# Fitting a minibinder to a RelE/ParE family toxin

The site on this type II toxin-antitoxin system RelE/ParE family toxin, from Spirosomataceae, mixes exposed hydrocarbon with charged side chains and backbone hydrogen-bonding groups. A binder must cover the nonpolar surface without stripping water from polar groups and leaving them unpaired. All structures and binding effects described here, however credible, are computed rather than measured.

Target sequence: MGGRKIIVRQSVADSIAGIAWFIESKGLVKTAEKFSDSVYDFLEKLGQPLREYNVCRDPDRALLGYKCVVFKKKYTIVFIESTDELLICEFIPSKLIYW

Starting binder, 74 residues: NEDKEYFDATLEVYRAALEAYQSGKGSFEELESAAKILKEAAKKAGINLSYPIQGYSYYYDSPLRKKIKKILNQ

A model of the two together, with the target as the first chain:
């Protein structure tokens, strides 16, 4: 079987849409679409088999078993893995996570 | 301290539920329930804890991308 299913919290989908809408409000419609597409393309790749991910450095998220990856040096994606799926729990600016 | 011991116990329950979920032997609902209990235990113990798992909507890749593109193109 190929990659794992990507399940996204509503709050994450809202955050991605909110950022894209903000970009669009600046008149940058194609840039907003490219941003949204690039995020979801990245999320799909996270589900590929045999990928290894680090537990978040933030102590609270690490305690709870969350994994973290950085998207385009600006956002952090917080998720939990299982055998069949990735559960995407947060999409936030990296500067908001304790390092 | 009694509150800290309770927190530690609920953390162990959470970790078991997490391991079960990660291995496909447990449900997300059980993990979410354990996380809620852990959050309350942390609150009683005065431990700041990042928001645990809660409030999920299901999205498969294709439907979610279509939904997001629709919002952006409006």
């Amino acid at each position: 079987m190929g990659g794992r299913k990507i399940i996204v919290r509503q709050s994450v989908a809202d955050s991605i849409a909110g950022i894209a809408w903000f970009i669009e409000s600046k008149g940058l419609v194609k840039t907003a679409e490219k941003f949204s597409d690039s995020v979801y393309d990245f999320l799909e790749k996270l589900g590929q088999p045999l990928r290894e991910y680090n537990v978040c450095r933030d102590p609270d998220r690490a305690l709870l078993g969350y994994k973290c990856v950085v998207f385009k040096k600006k956002y952090t994606i917080v998720f939990i893995e299982s055998t069949d799926e990735l559960l995407i729990c947060e999409f936030i600016p990296s500067k908001l996570i304790y390092w | 301290n009694e509150d800290k011991e309770y927190f530690d116990a609920t953390l162990e329950v959470y970790r078991a539920a997490l391991e079960a979920y990660q291995s496909g032997k447990g449900s997300f609902e059980e993990l979410e329930s354990a996380a809620k209990i852990l959050k309350e235990a942390a609150k009683k113990a005065g431990i700041n804890l990042s928001y645990p798992i809660q409030g999920y909507s299901y999205y498969y890749d294709s439907p979610l991308r279509k939904k997001i593109k629709k919002i952006l193109n409006q």

Each design edits the incumbent, the best binder so far, and is compared with it.

## Design 1

The combination p.Phe7Val + p.Tyr14Ile + p.Tyr56Val is expected to reduce affinity. In the incumbent's first helix, Phe7 grazes target Leu63, while Tyr14 packs against target Leu64 and hydrogen-bonds to its backbone. Loop residue Tyr56 covers target Arg9, Leu87 and Cys89. No reliable pose emerges, but removing aromatic surface and a hydrogen-bond donor plausibly weakens the fit.

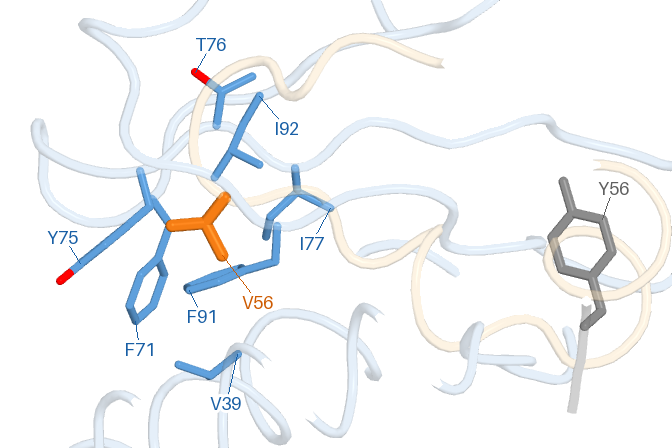
The p.Tyr56Val edit, overlaid on the earlier pose with target Phe71, Phe91 and Ile92, shows the old side chain gray, the new orange and the target blue. Each close-up shows one of several predicted models, with close polar atoms joined by dashes; the description keeps to bonds found in a majority of the models.

## Design 2

Affinity is expected to fall with p.Tyr14Phe + p.Leu49Asp. Phenylalanine lacks the hydroxyl that bonds to target Leu64, and loop residue Leu49, which lies against target Asp60 and Leu64, becomes an acid beside an acid. Either could be responsible; the new pose is uncertain.

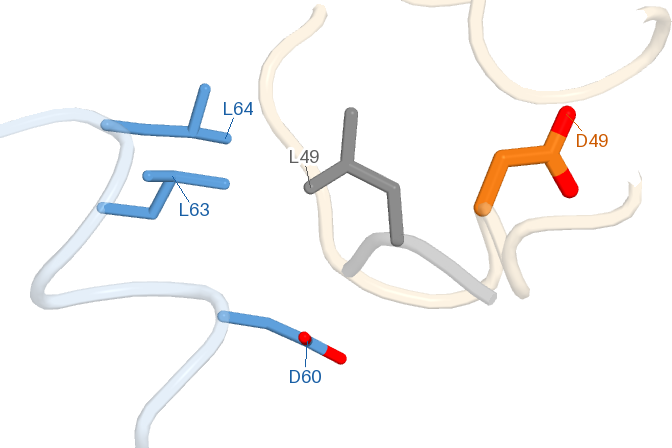
The p.Leu49Asp edit is superimposed on the earlier pose beside target Asp60, Leu63 and Leu64.

## Design 3

The pair p.Arg15Phe + p.Ser23Gln is predicted to be deleterious. These first-helix residues only brush target Leu63 and Thr83, respectively. Such light contacts do not explain the loss, and the variant cannot be placed reliably.

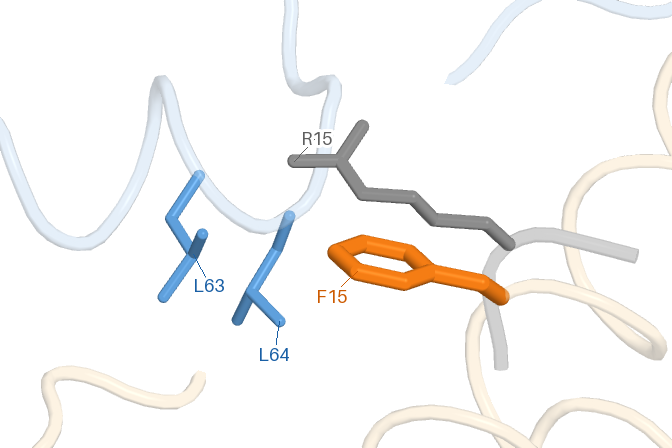
The p.Arg15Phe edit appears with target Leu63 and Leu64.

## Design 4

Together, p.Tyr14Lys + p.Ser50Arg + p.Asp61Ala are expected to reduce affinity. Removing binder Asp61 should ease repulsion from target Glu44. However, the Tyr14 ring also goes, and a long arginine replaces loop residue Ser50, whose side chain and backbone both bond to target Asp60. Without a dependable pose, these effects cannot be separated.

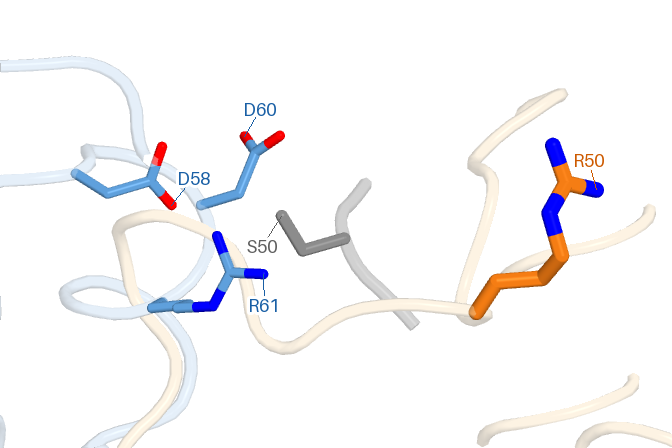
The p.Ser50Arg edit is overlaid on the earlier pose near target Asp58, Asp60 and Arg61.

## Design 5

With p.Ser23Gly + p.Asp61Glu, the predicted effect is neutral, and the incumbent stays. Binder Ser23 has little contact with target Thr83 to lose, and loop position 61 keeps the charge that lay near target Glu44. Both fit an unchanged result, although the pose is unresolved.

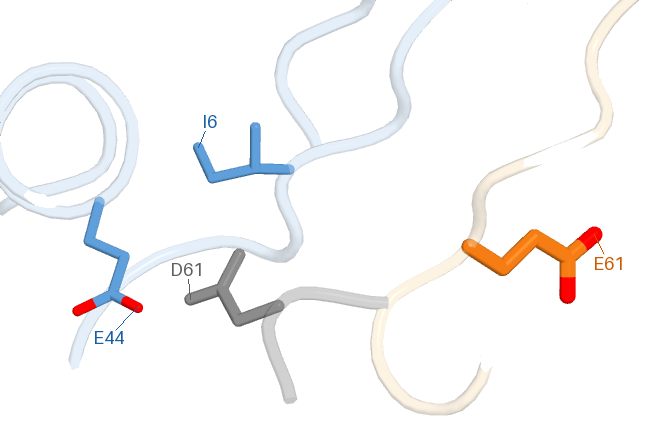
The p.Asp61Glu edit is set on the earlier pose with target Ile6 and Glu44.

## Design 6

A reduction in affinity is expected from p.Gln22Tyr + p.Ser50Thr. First-helix Gln22 pairs with target Thr83 through backbone atoms, which tyrosine also has. Threonine keeps a hydroxyl to offer target Asp60 but adds a methyl. Crowding at either position is conceivable, though no trustworthy pose shows it.

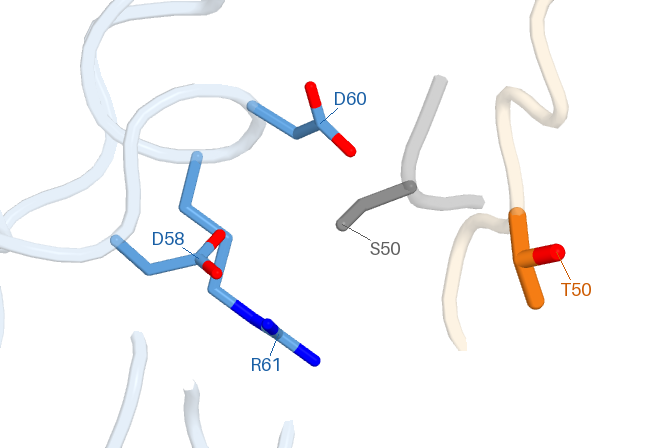
The p.Ser50Thr edit is laid over the earlier pose near target Asp58, Asp60 and Arg61.

## Design 7

The edits p.Phe28Leu + p.Leu72Glu are predicted to be neutral and are not kept. In the second helix, Leu28 preserves packing against target Leu87 and adds Ile7; in the third, Glu72 gives up the contact with target Ala20. Binder Tyr56 and Tyr58 gain backbone bonds to target Gln10 and Val8, while binder Ile53 leaves target Tyr66 and Ile80. Gains and losses may cancel.

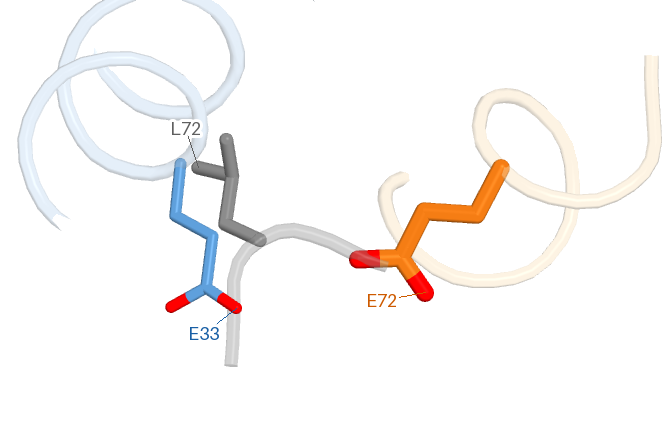
The p.Leu72Glu edit is shown with target Glu33, the old binder overlaid on the new pose.

## Design 8

The loop edits p.Ile53Pro + p.Tyr56Glu are expected to enhance affinity, and this design becomes the incumbent. Ile53 packed against target Tyr66 and Ile80; Pro53 instead makes a backbone hydrogen bond to target Arg9. Glu56 keeps tyrosine's packing against Arg9 and trades target Leu87 and Cys89 for a salt bridge with Arg9 and a hydrogen bond to target Ser11. Binder Tyr60 also reaches target Ile7. Charge pairing and a stiffer loop may both contribute.

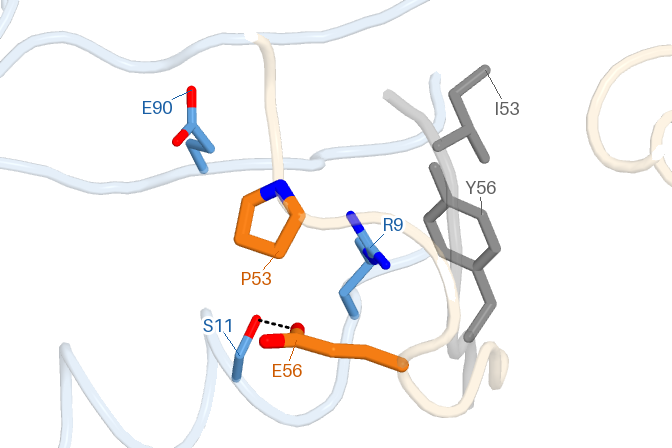
The p.Ile53Pro + p.Tyr56Glu edits appear with target Arg9, Ser11 and Glu90, the old binder overlaid on the new pose.

## Design 9

The pair p.Leu38Phe + p.Arg65Pro is predicted to be deleterious. Second-helix Leu38 skims target Leu64, and third-helix Arg65 rests on target Tyr40. Proline would forfeit that reach and could distort the helix, but the variant has no credible pose to confirm this.

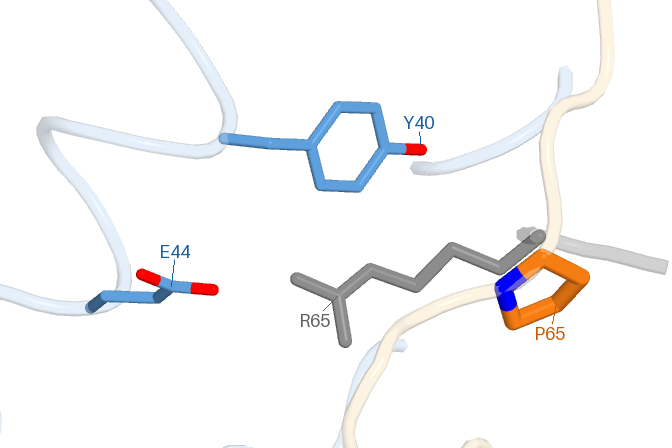
The p.Arg65Pro edit is superimposed on the earlier pose beside target Tyr40 and Glu44.

## Design 10

Introducing p.Leu18Gln + p.Pro52Arg is expected to reduce affinity sharply. First-helix Leu18 sits lightly against target Leu64, Gly65 and Ile80, and loop residue Pro52 contacts target Tyr66. The new arrangement is uncertain, but bringing polar groups, one of them bulky and charged, to this largely nonpolar surface could be costly.

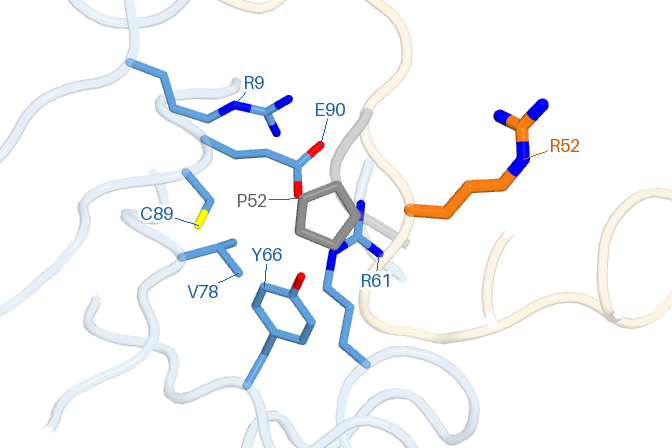
The p.Pro52Arg edit is overlaid on the earlier pose among target Arg9, Arg61, Tyr66 and Glu90.

## Design 11

Lower affinity is predicted for p.Asn48Leu + p.Ser50Gly + p.Arg65Met. In the loop, Asn48 grazes target Asp60, and Ser50 bonds to it through the backbone. Glycine could keep that bond but may loosen the loop, while methionine removes the charge from the residue lying on target Tyr40. No pose is firm enough to distinguish these possibilities.

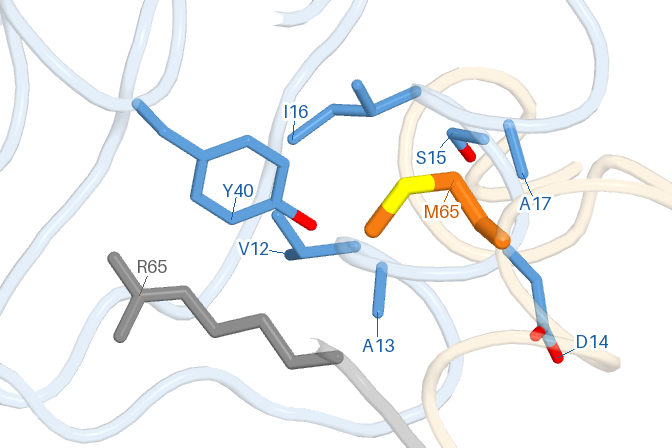
The p.Arg65Met edit is set on the earlier pose with target Ala13, Ile16, Ala17 and Tyr40.

## Design 12

The combination p.Gln22Asn + p.Tyr59Glu is predicted to be beneficial and is carried forward. The shorter Asn22 retains backbone pairing with target Thr83 and adds a hydrogen bond to the backbone of target Glu81. Strand position 59 moves from target Val8 and Gln10 to Lys5 and Ile7, where an acid may suit the lysine, although no salt bridge appears.

The pose shifts. Binder Leu18 and Tyr21 gain packing against target Ile80 and Glu81, respectively, and the backbone of binder Gly55 bonds to target Arg9. Binder Tyr60 leaves target Ile7, and Glu56 loses its salt bridge and its bond to Ser11, so these are apparently dispensable.

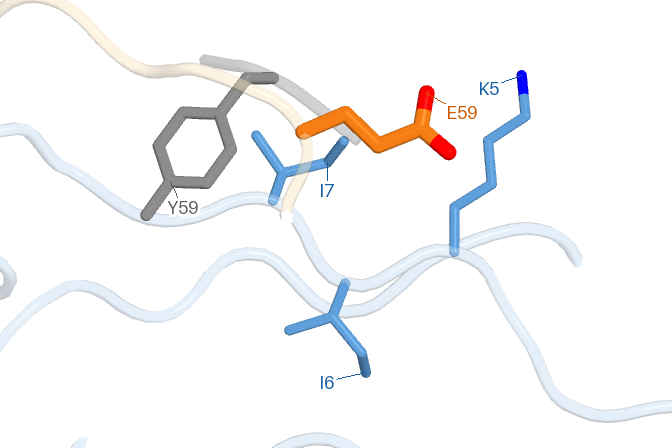
The p.Tyr59Glu edit appears with target Lys5, Ile6 and Ile7, the old binder overlaid on the new pose.

## Design 13

For p.Phe28Glu + p.Pro53Leu + p.Arg65Lys, the prediction is strongly deleterious. Binder Phe28 covers target Leu87, Pro53 only skims target Arg9, and Arg65 now has no persistent partner. Since the design with Leu28 was tolerated, a charge against Leu87 is a reasonable suspect, but the accompanying edits and an indeterminate pose leave this open.

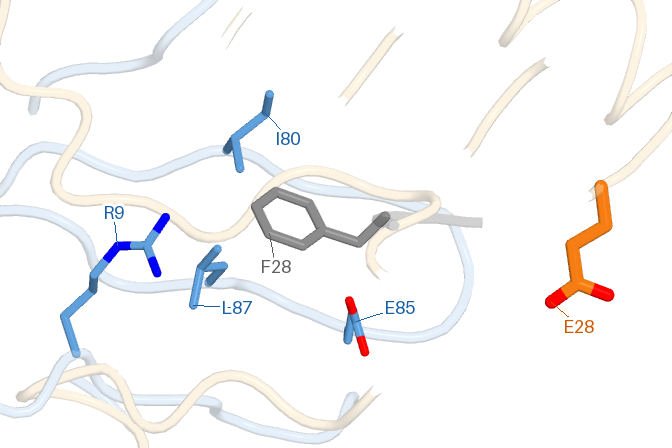
The p.Phe28Glu edit is laid over the earlier pose near target Arg9, Ile80, Glu85 and Leu87.

## Design 14

The edits p.Glu19Lys + p.Pro52Ala are expected to leave affinity about unchanged and are set aside. First-helix position 19 has no lasting target contact with either charge. Ala52 loses proline's packing against target Leu64 and Tyr66, but binder Pro53 takes up Tyr66, perhaps compensating.

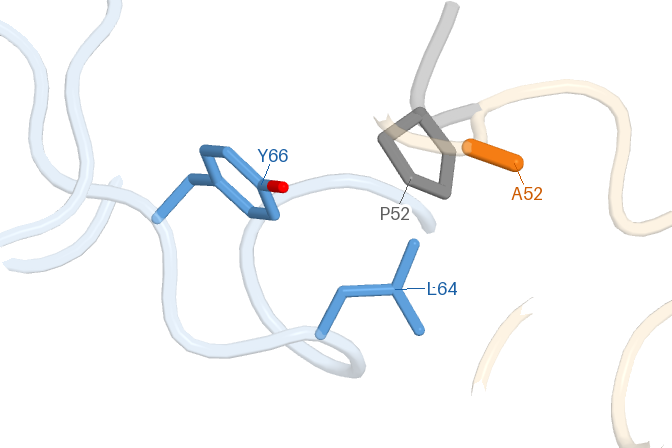
The p.Pro52Ala edit is shown with target Leu64 and Tyr66.

## Design 15

A neutral effect is predicted for p.Asp3Ala + p.Gln54Asp, so the incumbent remains. Neither first-helix position 3 nor loop position 54 steadily engages the target, before or after. Binder Pro53 gains packing against target Cys89 without evident benefit.

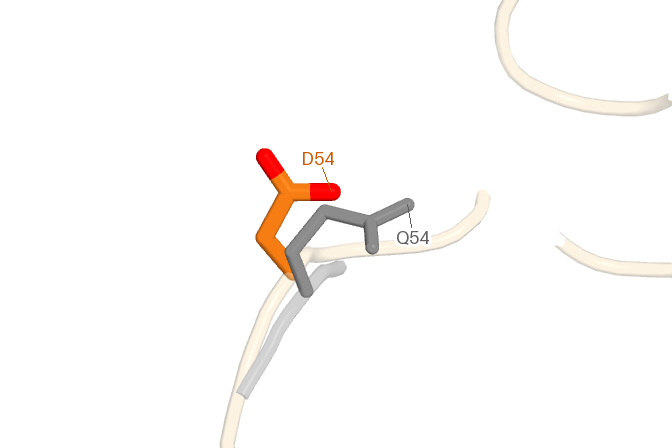
The p.Gln54Asp edit is shown with no target residue near enough to draw.

## Design 16

Combining p.Asp3Ala + p.Ala34Val + p.Pro52Ala is expected to enhance affinity, giving a new incumbent. None of the new side chains holds a target contact, and position 52 again releases target Leu64 and Tyr66. Elsewhere, binder Leu49 gains target Leu64, Phe28 gains target Ile80, and Leu18 moves from Ile80 to target Gly65. Both alanine edits occurred in neutral designs, so second-helix Val34 may help by adjusting the binder's internal packing, but it is never tested alone.

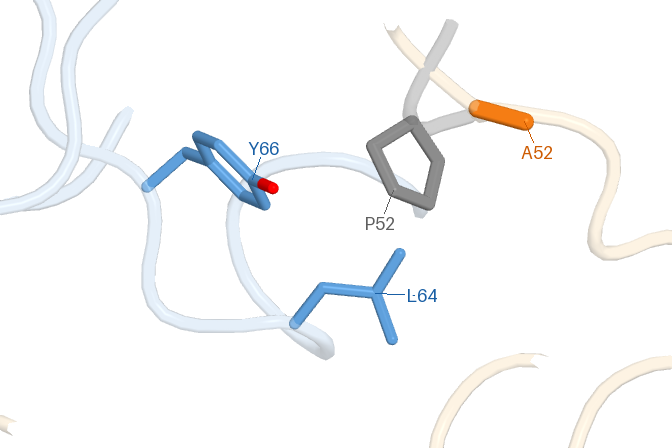
The p.Pro52Ala edit appears beside target Leu64 and Tyr66.

## Design 17

A large loss of affinity is expected from p.Arg15Glu + p.Ser23Gln. Binder Arg15 and Ser23 again only graze target Leu63 and Thr83, and the variant has no reliable pose. Design 3 also replaces Arg15 and introduces Gln23, so either could be at fault; the contacts offer no explanation.

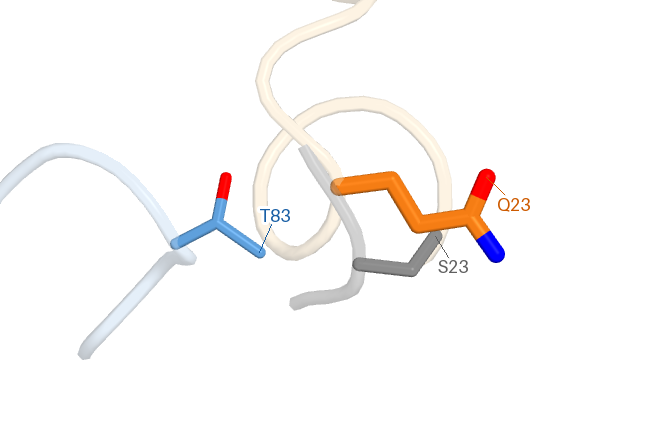
The p.Ser23Gln edit is shown with target Thr83.

## What the predictions favor

Design 16 is the best overall, with a confidently modelled interface and a large predicted improvement over the start. It carries p.Asp3Ala + p.Gln22Asn + p.Ala34Val + p.Pro52Ala + p.Ile53Pro + p.Tyr56Glu + p.Tyr59Glu.

Final sequence: NEAKEYFDATLEVYRAALEAYNSGKGSFEELESVAKILKEAAKKAGINLSYAPQGESYEYDSPLRKKIKKILNQ

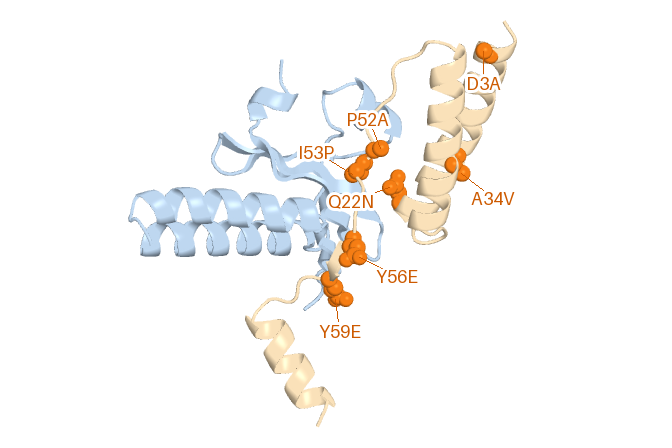
The final complex shows the target pale blue, the binder pale orange and side chains changed from the start as orange spheres.

The predictions favor nonpolar cover for target Leu63 and Leu64, supplied by binder Leu11, Tyr14 and Leu49, and for target Ile80 and Leu87, supplied by Phe28. Binder tyrosines combine packing with hydrogen bonding: Tyr14 to the backbone of target Leu64, Tyr21 to target Glu85, and Tyr51 to target Glu90.

Backbone pairing extends the interface, with binder Glu56, Tyr58 and Tyr60 meeting target Gln10, Val8 and Ile6. Compact residues suit the other anchors: binder Asn22 at target Glu81 and Thr83, Ser50 at target Asp60, and Pro53 against target Arg9, Tyr66 and Cys89. Binder Glu59 lies against target Lys5, and Arg65 forms a salt bridge with target Glu44.

Because edits come in groups, the cautions are provisional. The predictions argue against replacing binder Tyr14, Arg15, Ser50 or Arg65, against glutamine at binder positions 18 or 23, and against charge at positions 28, 49 or 52, beside the target's nonpolar patches.